The binder covers a patch of strands, flanked by helices and loops, on a DUF1990 domain-containing protein from the Terrabacteria group. This surface mixes aromatic and aliphatic side chains with polar and charged ones.

Target sequence: MTASVPPVQPGEGRPSDAAHWARPVSKLKVSDVPVGAINLNVEGREVVGPLQGFGQMWQNTFRVRLNGVKVSPAEVIRAWKENIASFQPSDNHFYPSLAGVKPGEVVFIDTRLPVLPGLPGILPFASGVMVLYADDECFTVMTPEGFPEAGWNTFSAYVEDECAVAQVQSIVRANDPIYEIGLRFMGGARKQEQTWTYVLTALAAHFGVAGQVQVHKTCLDPQLQWSQAKNVWHNAGIRTTLYILAAPLRWVGKLFKR

Starting minibinder, 89 residues: SMLEELKNASDDVKDLIKFAKELQEYAKDNAGDPDLIETIILAYKRLDKQAEKNGKDGKTEEEKKVLNDLVLLLARVFFYQEPEKQKNQ

Every verdict on binding here comes from a computed assessment of a predicted structure, and nothing is measured. Each candidate makes one binder substitution in the incumbent, the best design so far.

## Candidate 1

Problem: What does K85I, in helix 4, do to predicted affinity?

Solution: It falls. The lysine has no steady partner, and isoleucine only grazes target Y158. The binder shifts, but these contacts do not explain the loss.

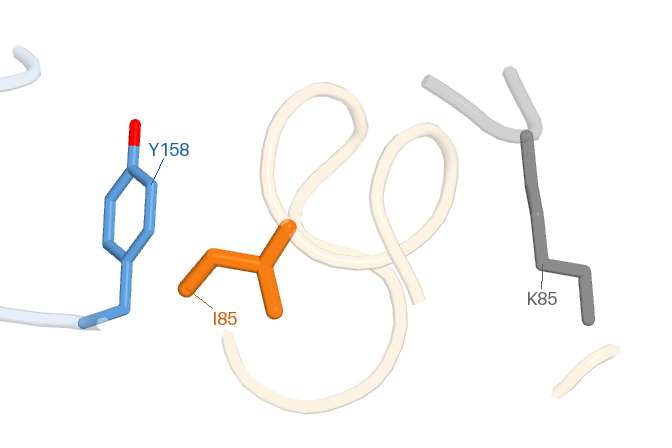
K85I near target Y158, with the old side chain gray, the new one orange and target residues blue. Here and below, any dashes link polar atoms that lie close in one sampled model; the text counts only contacts that most of the models share.

## Candidate 2

Problem: How does an aromatic ring at that position, K85F, fare?

Solution: It ranks lower, although phenylalanine now rests against target T61 and R63. The accompanying change of pose may cost more than these contacts provide.

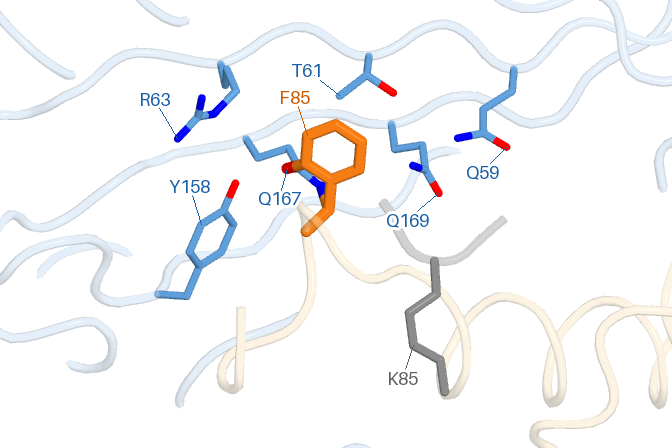
K85F with target T61, R63 and Y158.

## Candidate 3

Problem: What follows from G32M, in a binder loop?

Solution: The substitution is predicted to be neutral. Neither residue holds a target contact. Elsewhere, gains and losses may cancel: binder L72 picks up target P24 and M142, for example, while binder K45 loses its bonds to target D221 and Q223.

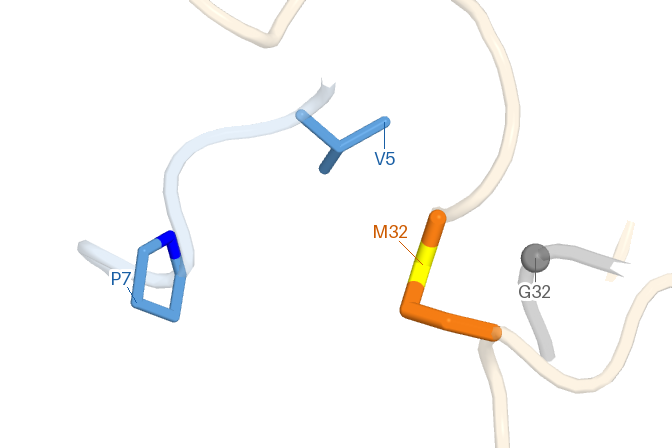
G32M with target V5 and P7.

## Candidate 4

Problem: How does F78L, in helix 4, compare with the incumbent?

Solution: Predicted affinity falls sharply. Phenylalanine lies against target I171 and L220, whereas leucine keeps I171 and meets W152 but loses L220. The shorter, branched side chain probably spans this site poorly.

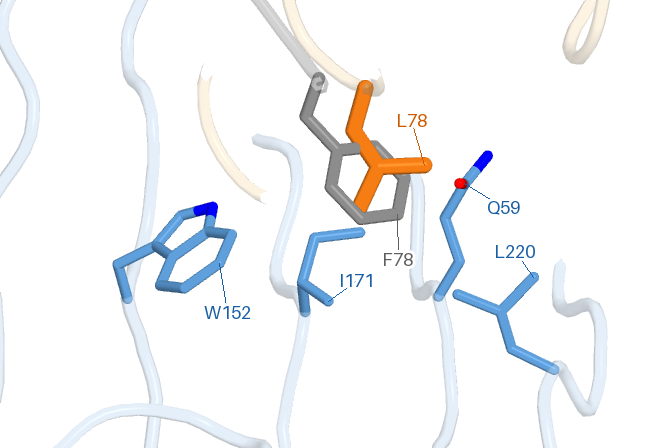
F78L among target W152, I171 and L220.

## Candidate 5

Problem: V71I adds one carbon in helix 4. Does it matter?

Solution: It is computed to be unfavorable. Both residues touch target L51 and Q52, but the pose moves and binder D48 loses its hydrogen bond to target Q228. Room here may be limited.

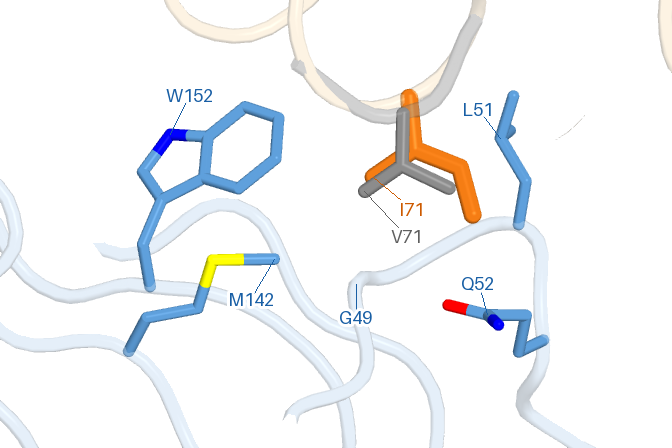
V71I beside target L51 and Q52.

## Candidate 6

Problem: What comes of reversing a charge in helix 3 with D48K?

Solution: The candidate is expected to be a far weaker binder. Aspartate hydrogen-bonds to target Q228, but the lysine variant cannot be placed reliably, so its contacts are unknown. Positive charge may be unwelcome here.

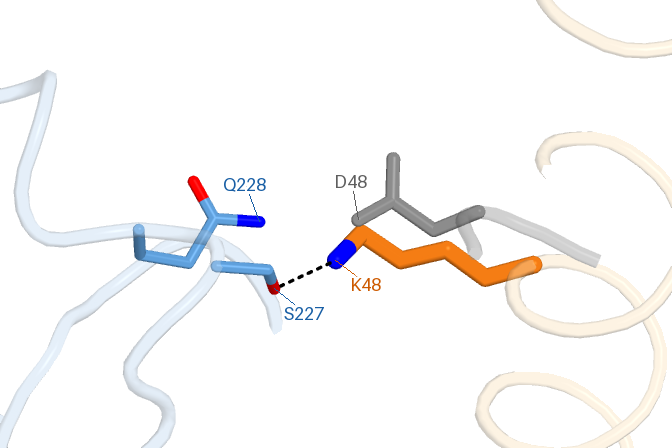
D48K with target S227 and Q228.

## Candidate 7

Problem: Where does Y80S, in helix 4, rank?

Solution: It ranks lower. Neither tyrosine nor serine consistently touches the target in these models, so the contacts leave the result unexplained.

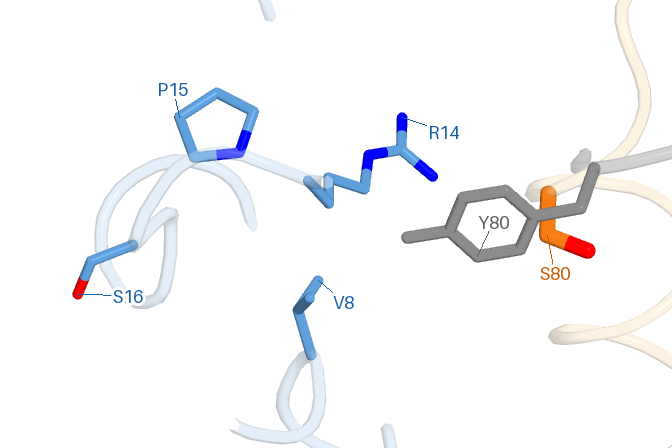
Y80S with target R14, P15 and S16.

## Candidate 8

Problem: What happens when K45G removes a side chain from helix 3?

Solution: The substitution is predicted to be deleterious. Despite the nearby positive charge of target R173, lysine forms a salt bridge with target D221, hydrogen-bonds to Q223 and leans on Q225. Glycine merely brushes Q225. The lost bonds, and glycine's tendency to loosen helices, may both contribute.

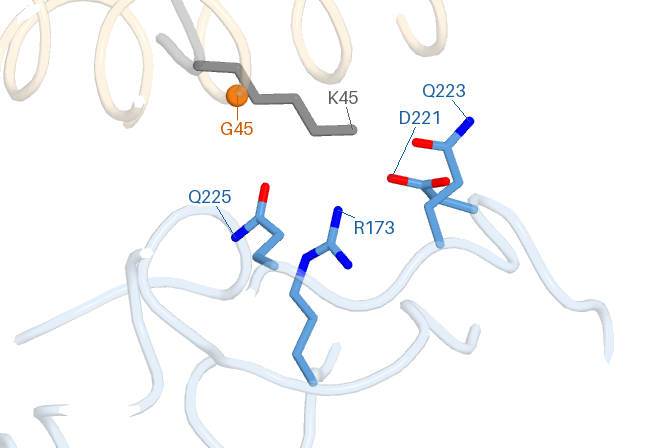
K45G with target R173, D221, Q223 and Q225.

## Candidate 9

Problem: How does predicted affinity respond to L74A, in helix 4?

Solution: It falls. Leucine touches target L51 and W152, while alanine reaches only L51, probably leaving this hydrophobic patch underfilled.

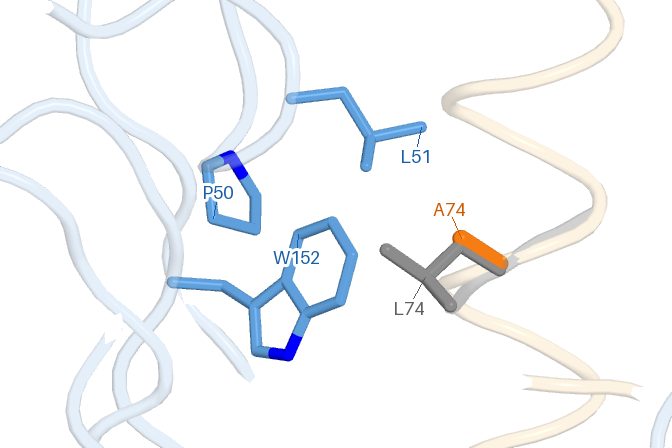
L74A facing target P50, L51 and W152.

## Candidate 10

Problem: What is the effect of exchanging rings in helix 4 with F79H?

Solution: Predicted affinity rises, and this candidate replaces the starting design as incumbent. Phenylalanine rests on target Y133. Histidine keeps that contact, adds a hydrogen bond to it and also meets target W21. A polar ring may suit these aromatic neighbors, which carry polar groups of their own.

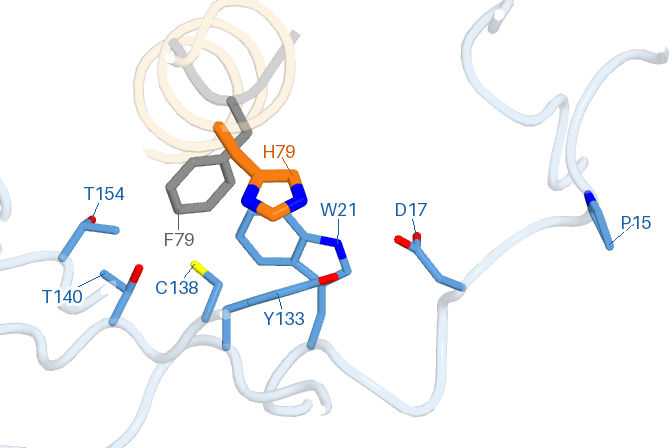
F79H with target W21 and Y133.

## Candidate 11

Problem: With H79 in the binder, how does A75H fare one helical turn away?

Solution: It is computed to be unfavorable. Alanine touches target W152, and histidine adds W21, L132 and a hydrogen bond to T140. However, binder H79 loses its contact with target W21 and its hydrogen bond to Y133, suggesting that the histidines compete for space.

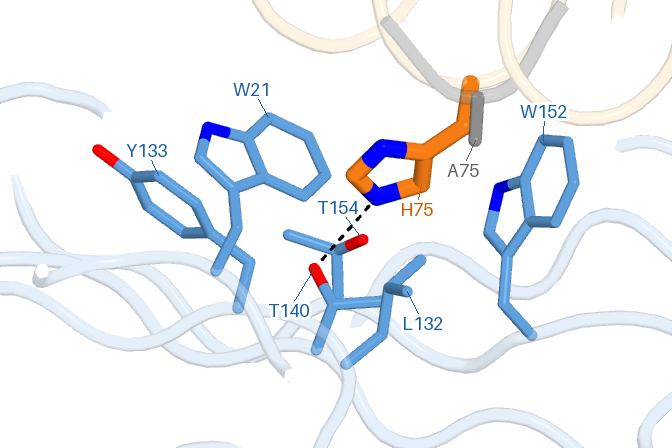
A75H among target W21, L132, T140 and W152.

## Candidate 12

Problem: What does L74Y do in helix 4?

Solution: It ranks higher and joins F79H in the incumbent. Tyrosine meets the same target residues as leucine, L51 and W152, and may cover them more fully, which fits the result for alanine. The pose also changes: binder K85 gains a salt bridge to target D135, while binder K45 and D48 lose their hydrogen bonds to the target. The benefit may therefore extend beyond local packing.

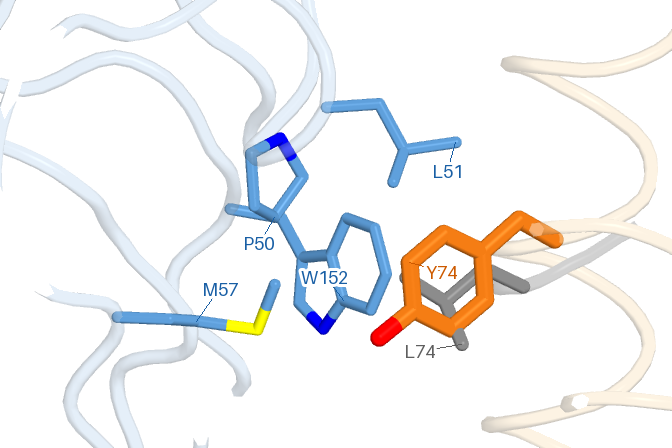
L74Y facing target P50, L51, M57 and W152.

## Candidate 13

Problem: F78K puts a charge into helix 4. What is the outcome?

Solution: Predicted affinity is about unchanged, and the incumbent keeps F78. Phenylalanine here contacts target W152 and I171, while lysine lies along I171 and hydrogen-bonds to target Q59. Its long chain and polar tip may compensate for the ring in a way leucine cannot, although leucine is tested in a different background.

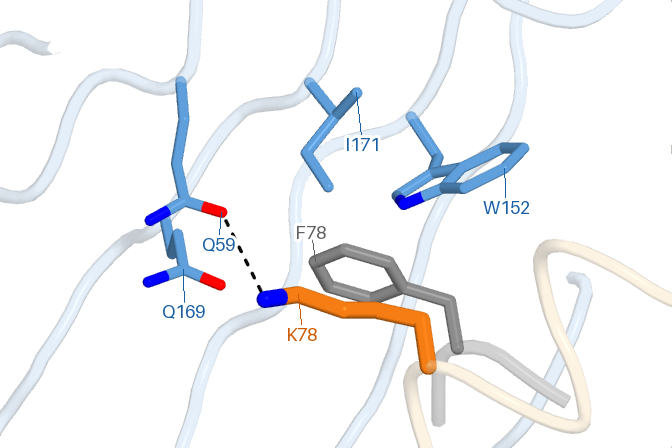
F78K with target Q59, W152 and I171.

## Candidate 14

Problem: How does K85T, in helix 4, compare with the incumbent?

Solution: It ranks about level and is not carried forward. Lysine now pairs with target D135 and touches C138, whereas threonine only skims target Y158. Either the salt bridge is worth little, or a new contact between binder Y74 and target M57 may offset its loss.

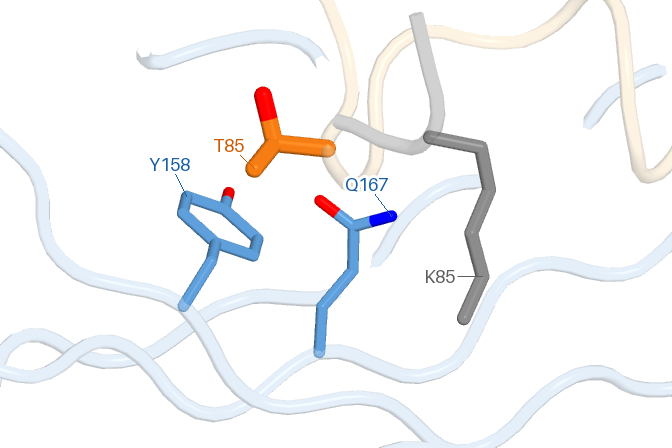
K85T near target Y158 and Q167.

## Candidate 15

Problem: What results from P83R, toward the end of helix 4?

Solution: The substitution is predicted to be beneficial and enters the incumbent. Proline has no steady partner, but arginine forms salt bridges with target D135 and E137 and lies against C138. Matching this acidic patch is a likely reason, and removing proline may also ease the helix. As the pose adjusts, binder E82 gains a hydrogen bond to target Q169, while binder Y80 loses contacts it had acquired with target W21.

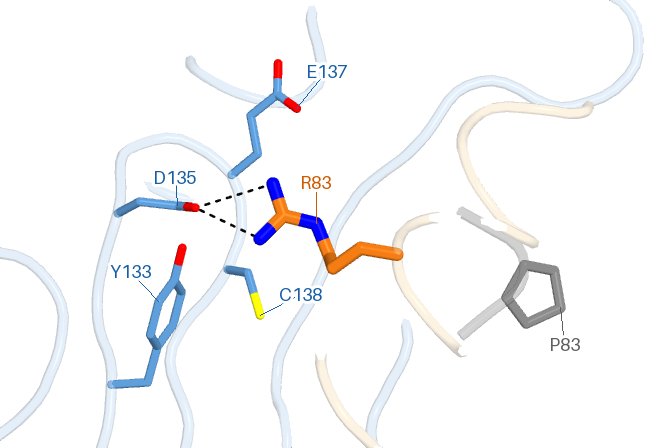
P83R with target D135, E137 and C138.

## Candidate 16

Problem: Does Q86V, in helix 4, change the ranking?

Solution: It is predicted to be neutral, so Q86 stays. Both residues sit against target Y158, and only glutamine hydrogen-bonds to target S156. That bond appears to add little.

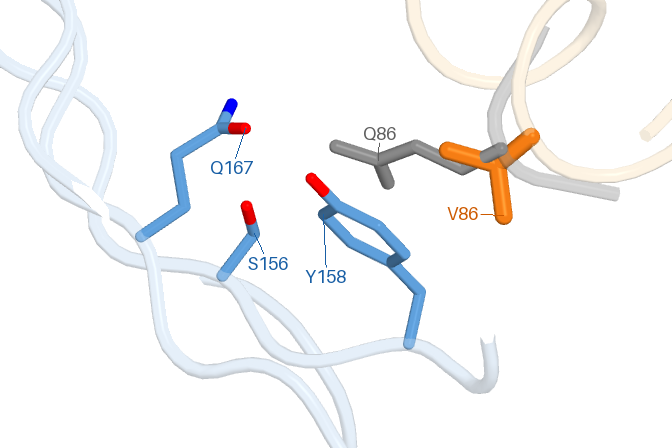
Q86V beside target S156 and Y158.

## What this target wants

The best design overall is candidate 15, which carries L74Y, F79H and P83R. It ranks far higher than the start, and its interface is predicted with confidence.

Final sequence: SMLEELKNASDDVKDLIKFAKELQEYAKDNAGDPDLIETIILAYKRLDKQAEKNGKDGKTEEEKKVLNDLVLLYARVFHYQEREKQKNQ

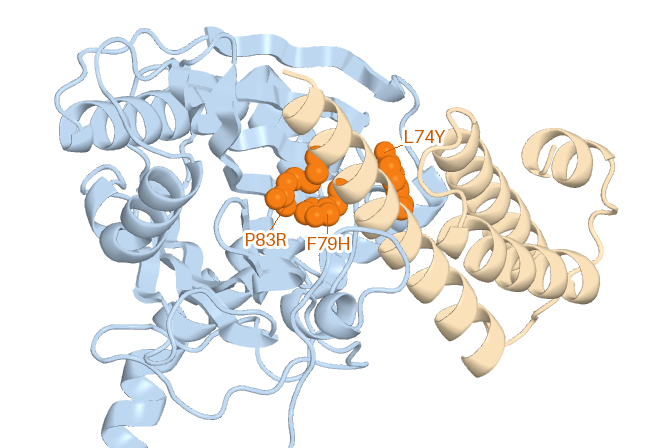
The final complex, with the target pale blue, the binder pale orange and side chains that differ from the start as orange spheres.

Binder helix 4 carries most of the modelled interface, helped by I41 and Y44 of helix 3 against target L51. The predictions favor a large ring at binder position 74, over target P50, L51 and W152, and histidine at 79, against target W21 and Y133. They also favor arginine at 83, facing target D135 and E137. Binder position 78 appears to need reach across target I171: phenylalanine serves, and lysine does about as well.

The predictions favor keeping binder V71 and A75 at their present size, and retaining K45, D48 and Y80. They argue against leucine at 78, alanine at 74 and, in the starting background, isoleucine or phenylalanine at 85. Extra contacts alone do not ensure higher predicted affinity, especially when they displace those of a neighbor.